# Substitutions in a minibinder against a Pedobacter DNA-binding protein

The target, a DNA-binding protein from Pedobacter or possibly one domain of it: MTKLGEYLAKRSVSKATLAKKTGITKQRLNDLTLKDNARPMGFELYLIALAIEAEVVEMNKFLYGHLKLKEEMEG

The starting binder, 84 residues long: SSKAEAEAFIDEYDRYIDNNPAAFNESNPEAIKKLSKEEVEYLLNKAKKYRAEMVAAGDKRIARQLDESIATLEKMLRLIEALQ

A model of the two together, with the target as the first chain:
């Protein structure tokens, strides 16, 4: 399960309902939530956040909070 | 009803796939090793049963969803057998 998959599972999100609300297919949502190498598009993440009424900044921190800027990685 | 039972199965299948994503990560043998062949066969047999019922009832939309489930479960069986 990807970080996006974990986030949606914690919120008990129905993929069928999410697909209807966002226009993202259930198959694409399965790829985004289950494939380790999946790369969601920015507009897909925004639509998902709107559909589940999540704060965009909070969701992004859950998904990408492990990333560091190049200067922070040098040491 | 038959339709309601098929929809309940699709929910059960979706939960199973969320917890067992090996079909989406086939290069990871550790994910495949965690699969139960018996459980996958059980789900596959149910998916085929409900698909046949939905075709007979004229529910093409639900039958197509079950086709996707069947394809994924068959892939899981192939992955399990390839490790044995």
């Amino acid at each position: 399960m990807t970080k996006l998959g974990e986030y949606l599972a914690k919120r008990s999100v129905s993929k069928a309902t999410l697909a209807k609300k966002t226009g993202i297919t259930k198959q694409r949502l399965n790829d985004l939530t289950l494939k380790d190498n999946a790369r969601p598009m920015g507009f897909e993440l925004y639509l998902i956040a709107l559909a589940i009424e999540a704060e965009v900044v909070e969701m992004n921190k859950f998904l990408y909070g492990h990333l560091k800027l190049k200067e922070e990685m040098e040491g | 009803s038959s339709k309601a039972e098929a929809e309940a199965f699709i929910d059960e299948y979706d939960r199973y796939i969320d917890n067992n994503p090996a079909a989406f990560n086939e290069s990871n043998p550790e994910a495949i090793k965690k699969l139960s062949k018996e459980e996958v066969e059980y789900l596959l047999n149910k998916a085929k049963k409900y698909r046949a019922e939905m075709v007979a009832a004229g529910d093409k939309r639900i039958a197509r969803q079950l086709d996707e489930s069947i394809a994924t479960l068959e892939k899981m069986l192939r992955l399990i057998e390839a490790l044995q």

The site combines hydrophobic side chains, including target Ala16 and Leu34, with several lysines. Initially, Asp14 and Asp18 in binder helix 1 form salt bridges with target Lys26 and Lys15, respectively. The following binder loop places Pro21, Phe24 and Asn25 around target Leu34.

All structures and binding effects described here are computed, and none comes from experiment. Each variant is compared with the parent sequence, the best design so far, which stays unchanged unless a variant improves on it. Substitutions always concern the binder.

1. The variant combines p.Ala4Glu in helix 1 with p.Arg61Phe and p.Gln65Met in helix 4. Ala4 and Arg61 have no stable target contact, while Gln65 grazes target Lys26. It is predicted to bind more tightly and becomes the parent sequence. Phe61 rests against target Lys20, Met65 meets target Ala16 and Lys26, and binder Glu68 now touches target Gln27 and hydrogen-bonds to its backbone. Lysine has a long hydrocarbon stem that plausibly suits hydrophobic partners, although no substitution can be credited individually.

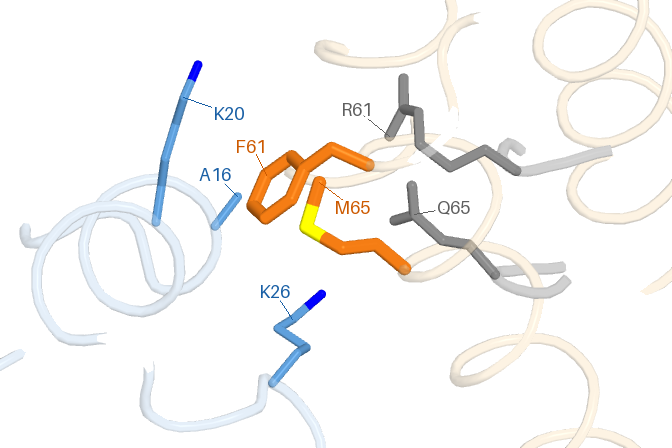
Binder p.Gln65Met and p.Arg61Phe, with old side chains gray, new ones orange, and target Ala16, Lys20 and Lys26 blue. Throughout, dashed lines are the polar contacts of just the one model drawn; the text counts only contacts that most of the models share.

2. Here p.Asn25Gln in the loop accompanies p.Tyr13Met and p.Arg78Lys. Of the original residues, only Asn25 engages the target, lying against its Asp36 and hydrogen-bonding to its backbone at Leu34 and Asp36. The variant is predicted to bind much more weakly, and no reliable binding arrangement emerges. Glutamine's extra methylene may misplace the amide, but the other substitutions could contribute.

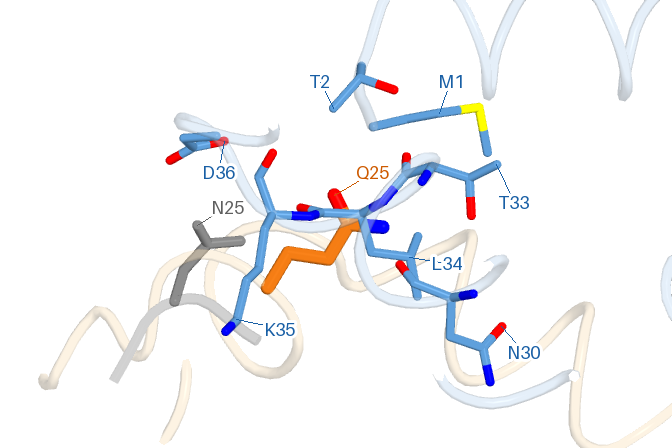
Binder p.Asn25Gln, overlaid on the parent's pose, near target Leu34, Lys35 and Asp36.

3. The substitutions are p.Asn25His, p.Phe61Met and p.Glu68Arg. In the parent, Asn25 bonds to the target backbone, Phe61 covers target Lys20, and Glu68 meets target Lys26 and Gln27. Much weaker binding is predicted, with the binder's placement uncertain. Arginine near a target lysine may be repelled, though that effect cannot be separated from the other two changes.

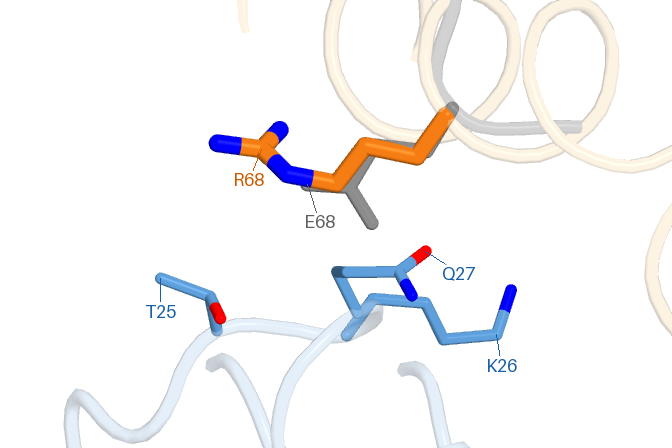
Binder p.Glu68Arg, superimposed on the parent's pose, beside target Thr25, Lys26 and Gln27.

4. This variant exchanges hydrophobic residues through p.Ile17Leu, p.Phe24Leu and p.Phe61Met. Ile17 brushes target Leu34, Phe24 lies against target Asn30, Leu34 and Lys35, and Phe61 contacts target Lys20. It is predicted to bind far more weakly and has no well-defined position on the target. Since all three residues remain hydrophobic, shape probably matters at one or more of them.

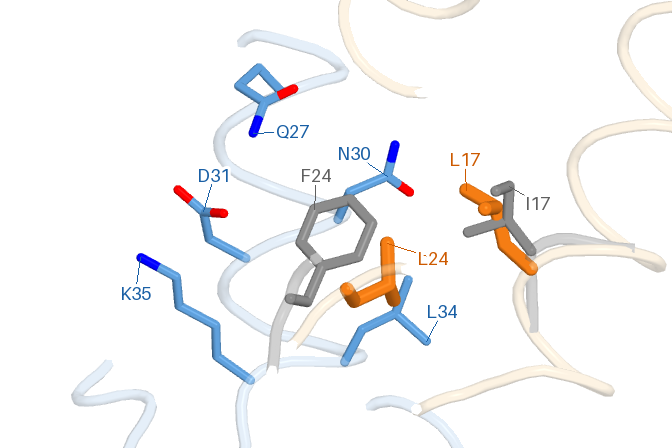
Binder p.Phe24Leu and p.Ile17Leu, placed on the parent's pose, with target Asn30, Leu34 and Lys35.

5. On its own, p.Asn25Glu replaces the amide that bonds to the backbone of target Leu34 and Asp36. The prediction is for much weaker binding, without a dependable model of the complex. Glutamate is longer, and its charged side chain cannot donate a hydrogen bond, so it probably fits this backbone poorly. Target Asp36 may also repel it.

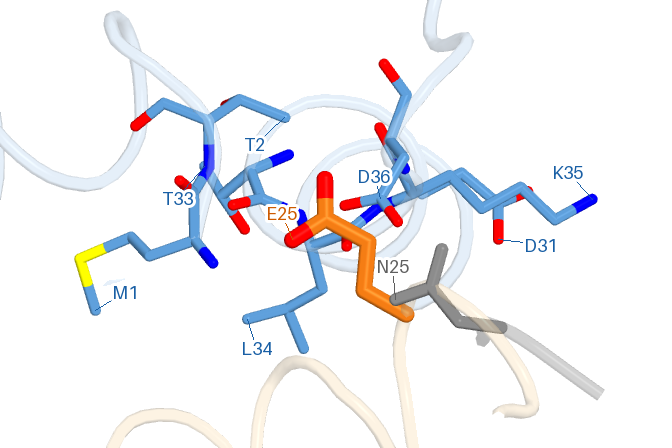
Binder p.Asn25Glu, overlaid on the parent's pose, near target Leu34, Lys35 and Asp36.

6. In helix 1, p.Asp11Arg reverses the charge of a residue that only skims target Ser14. This variant is predicted to bind more weakly, and its orientation is unresolved. So marginal a contact hardly explains the result, but added positive charge may be unfavorable near a lysine-rich surface.

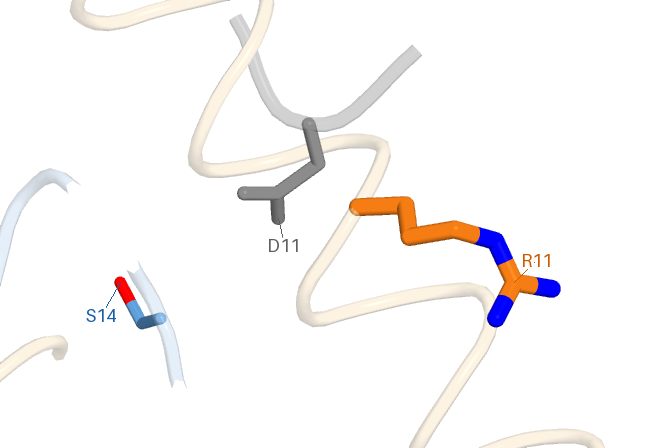
Binder p.Asp11Arg beside target Ser14.

7. The single substitution p.Phe24Leu removes the ring that lies against target Asn30, Leu34 and Lys35. Weaker binding is predicted, and leucine's contacts cannot be assigned with confidence. A smaller, branched side chain probably covers this patch less well than a broad, flat ring.

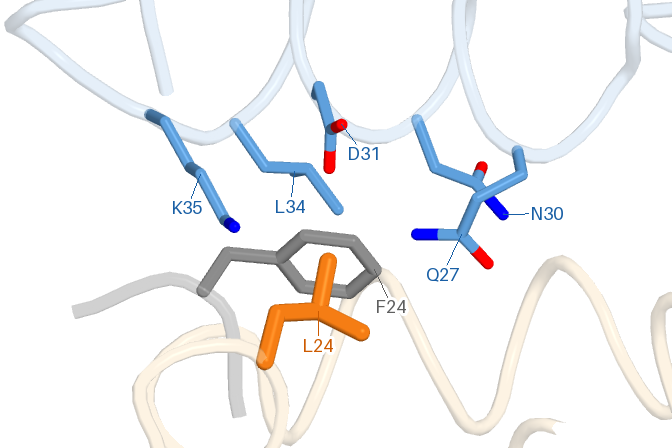
Binder p.Phe24Leu with target Gln27, Asn30, Asp31, Leu34 and Lys35.

8. With p.Asn25Ile, a hydrophobic residue replaces the loop's hydrogen-bonding partner for target Leu34 and Asp36. The variant is expected to bind far more weakly, and no clear complex forms in the model. Isoleucine's side chain cannot make hydrogen bonds. Together with the glutamate result, this suggests that the parent depends on asparagine's short amide.

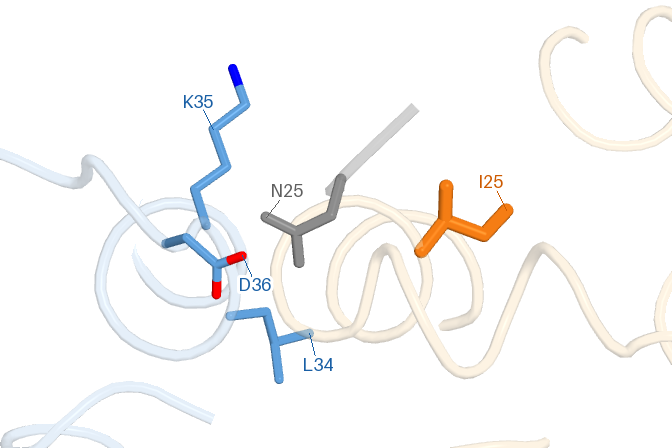
Binder p.Asn25Ile, superimposed on the parent's pose, with target Leu34, Lys35 and Asp36.

9. Together, p.Phe24Ile, p.Phe61Lys and p.Glu68Ala alter the partners of the target's Leu34 patch, its Lys20, and its Lys26 and Gln27, respectively. Predicted binding is much weaker, and the geometry is uncertain. Possible causes include the lost rings, a positive charge facing target Lys20, and alanine's inability to make Glu68's hydrogen bond.

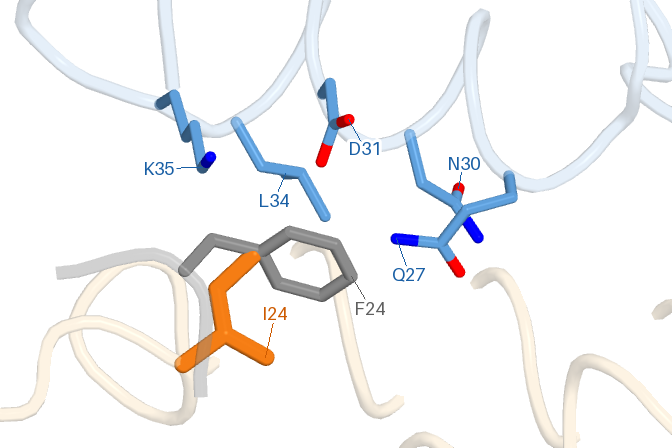
Binder p.Phe24Ile, placed on the parent's pose, near target Asn30, Leu34 and Lys35.

10. Next, p.Phe24Leu is joined by p.Phe61Tyr and p.Met76Phe. Phe24 covers the target's Leu34 patch and Phe61 its Lys20, whereas Met76 has no lasting target contact. The variant is predicted to bind much more weakly, with no trustworthy placement. The loss exceeds that from p.Phe24Leu alone, suggesting a further cost from one or both helix 4 substitutions.

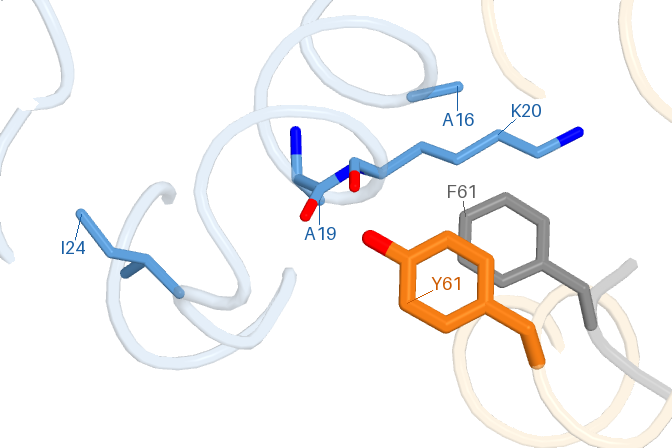
Binder p.Phe61Tyr with target Ala16, Ala19, Lys20 and Ile24.

11. In helix 4, p.Ser69Asp replaces a serine that has no stable target contact. The variant is predicted to bind much more tightly and becomes the parent sequence. Asp69 forms a salt bridge with target Lys26, which already pairs with binder Asp14. Close packing against target Gln27 also passes from binder Glu68 to Phe24. Holding one lysine with carboxylates from two helices probably accounts for the gain.

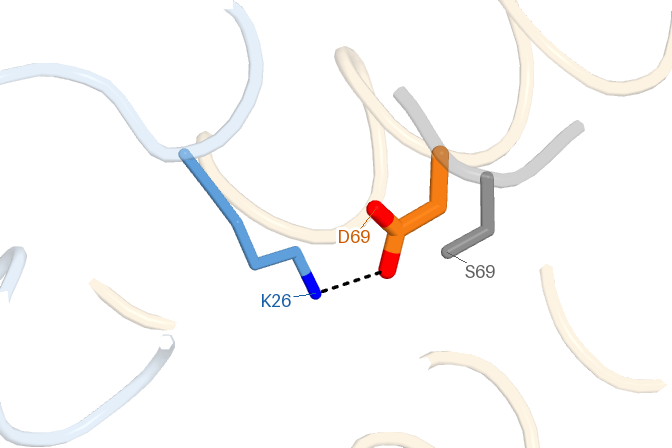
Binder p.Ser69Asp beside target Lys26.

12. The substitutions p.Asp14Val, p.Asp18Glu and p.Asp69Glu all affect acidic residues. Asp14 and Asp69 pair with target Lys26, while Asp18 pairs with target Lys15 and touches target Met1. Far weaker binding is predicted, and the interface is unresolved. Valine removes a charge, and the longer glutamates may misplace theirs, but the effects cannot be separated.

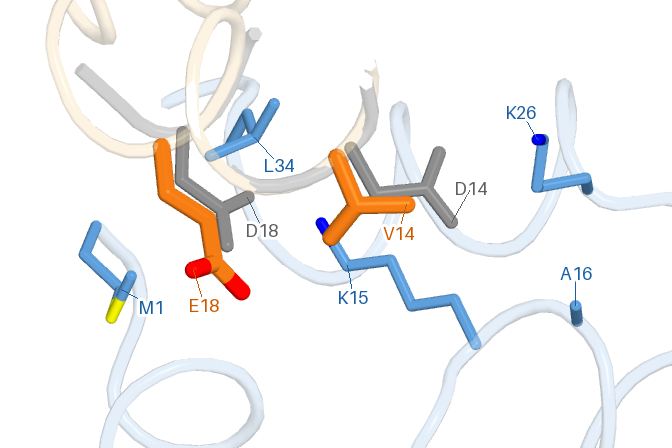
Binder p.Asp18Glu and p.Asp14Val, overlaid on the parent's pose, with target Met1, Lys15 and Lys26.

13. This variant carries p.Asp18Gly, p.Met65Phe and p.Asp69Glu. The two aspartates pair with target Lys15 and Lys26, and Met65 lies against target Ala16 and Lys26. It is predicted to bind much more weakly, without a settled orientation. Glycine gives up a salt bridge and may loosen helix 1, while either larger residue could crowd target Lys26.

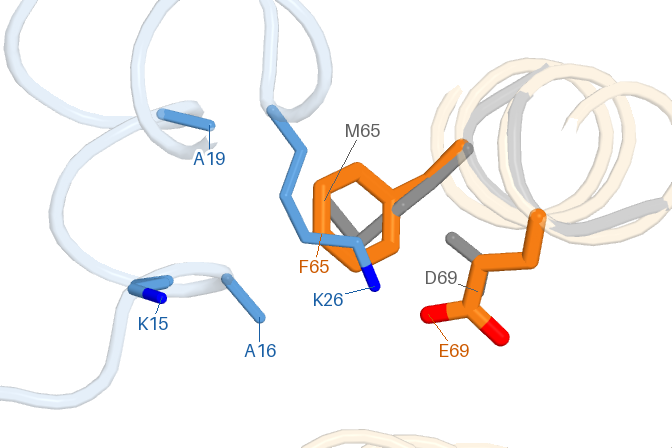
Binder p.Met65Phe and p.Asp69Glu, placed on the parent's pose, near target Ala16 and Lys26.

14. Here p.Asp18Glu and p.Pro21Lys accompany the reversion p.Met65Gln. Asp18 pairs with target Lys15, Pro21 rests on target Leu34, and Met65 contacts target Ala16 and Lys26. Binding is expected to be far weaker, and the new contacts are uncertain. Making two nonpolar contact residues polar may be responsible, as may lengthening the acid.

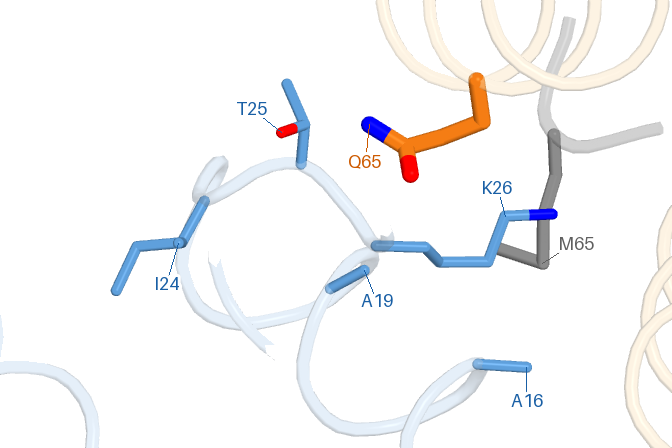
Binder p.Met65Gln with target Ala16, Ala19 and Lys26.

15. The substitution p.Phe24Leu is now made in the parent containing Asp69, where the ring contacts target Gln27, Asn30, Asp31 and Leu34. The variant is predicted to bind much more weakly. Leu24 reaches target Asn30, Leu34 and Lys35, but binder Pro21 loses its contact with target Leu34, and binder Asn25 loses its hydrogen bond to that residue's backbone. The ring therefore seems to position the surrounding loop as well as cover the target.

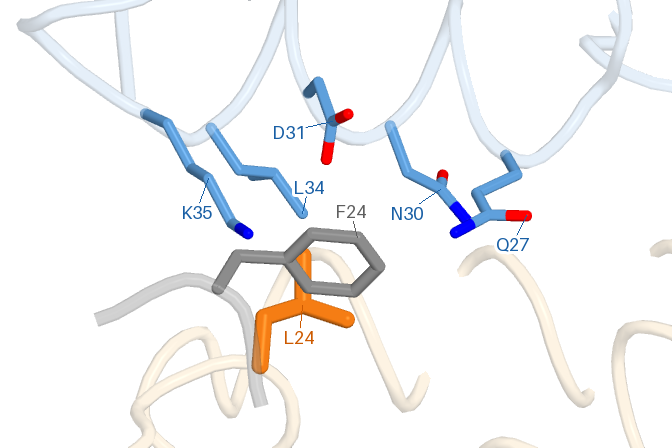
Binder p.Phe24Leu among target Gln27, Asn30, Asp31, Leu34 and Lys35.

16. The variant combines p.Asp11His, p.Phe24Arg and p.Phe61Tyr. Asp11 grazes target Ser14, Phe24 occupies the target's Leu34 patch, and Phe61 meets target Lys20. Much weaker binding is predicted, with no reliable arrangement. A flexible cation is plausibly a poor replacement for the Phe24 ring, although its contribution is not isolated.

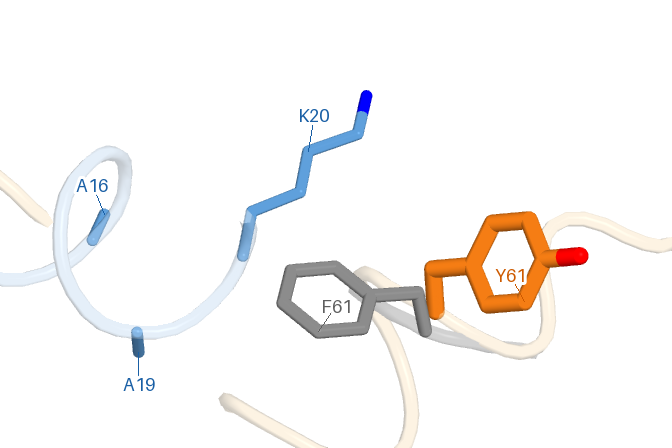
Binder p.Phe61Tyr, superimposed on the parent's pose, with target Ala16, Ala19 and Lys20.

17. The substitutions p.Ala31Glu in helix 2 and p.Leu73Ala and p.Leu83Ala in helix 4 replace residues with no persistent target contact. Predicted to bind more tightly, this variant becomes the parent sequence. The new residues do not engage the target either. Binder Lys3 now lies near the similarly charged target Lys20, and binder Asn25 loses its hydrogen bond to the backbone of target Leu34. These contacts do not explain the gain, which may arise within the binder's own fold.

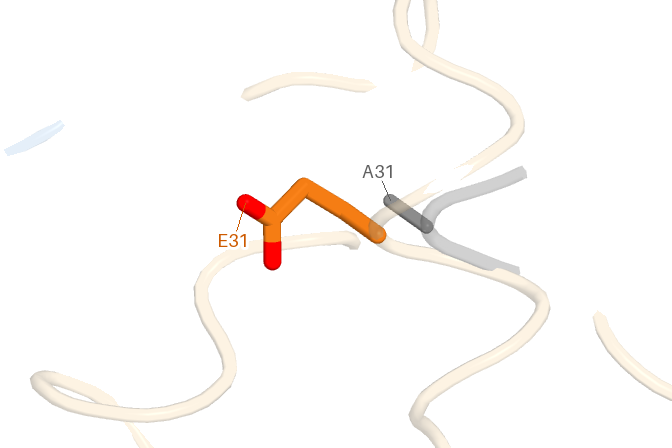
Binder p.Ala31Glu, with no target residue near enough to be drawn.

18. This variant introduces p.Asp14Glu, p.Phe61Met and p.Asp69Asn. Both aspartates form salt bridges with target Lys26, and Phe61 covers target Lys20. It is predicted to bind far more weakly. Glu14 keeps its salt bridge and adds a hydrogen bond to target Asn30, Met61 still meets target Lys20, and binder Lys3 no longer lies near that lysine. Neutral Asn69, however, offers target Lys26 only a hydrogen bond. Losing this charge is a likely cause, consistent with variant 11, though the other substitutions may share responsibility.

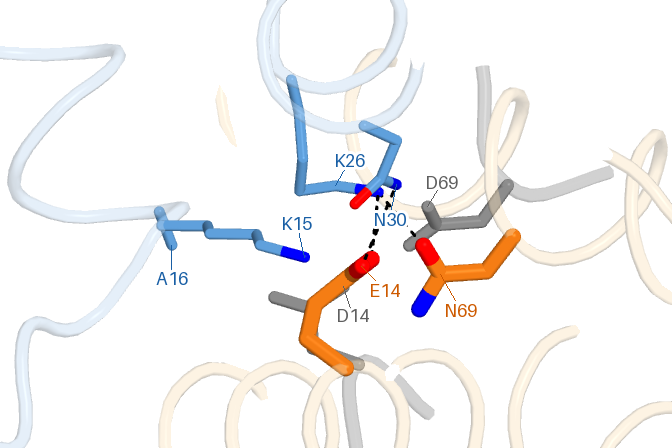
Binder p.Asp14Glu and p.Asp69Asn with target Lys15, Ala16, Lys26 and Asn30.

The best design overall is variant 17, which has a confidently modelled interface and is predicted to bind much more tightly than the starting binder. It carries p.Ala4Glu, p.Ala31Glu, p.Arg61Phe, p.Gln65Met, p.Ser69Asp, p.Leu73Ala and p.Leu83Ala.

Its sequence: SSKEEAEAFIDEYDRYIDNNPAAFNESNPEEIKKLSKEEVEYLLNKAKKYRAEMVAAGDKFIARMLDEDIATAEKMLRLIEAAQ

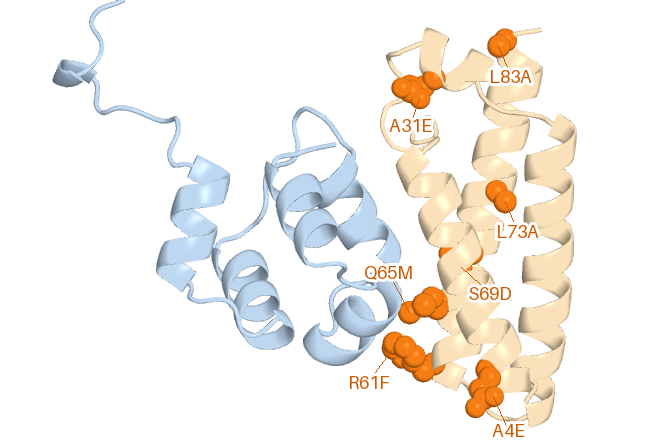
The whole final complex, with the target pale blue, the binder pale orange, and side chains that differ from the start as orange spheres.

The predictions favor a binder that complements both the charged tips and the hydrocarbon stems of the target's lysines. Binder Asp14 and Asp69 pair with target Lys26, and binder Asp18 with target Lys15, with the clearest evidence supporting aspartate at position 69. Hydrophobic Phe61 and Met65 on the binder cover target Lys20, Ala16 and Lys26, while binder Glu68 hydrogen-bonds to the target backbone at Lys26 and Gln27. Preferences at binder positions 14, 18, 61, 65 and 68 are less certain because they rest on combined substitutions.

In the binder loop, the predictions favor phenylalanine at position 24, with Pro21 beside it against target Leu34. Asparagine is also preferred over the replacements tried at position 25, although its contacts do not persist in the final model. The predictions argue against shrinking the Phe24 ring, placing arginine at binder position 11, or neutralizing the acids around target Lys26. Even substitutions that preserve charge or hydrophobicity call for caution, because this site appears sensitive to side-chain length and shape.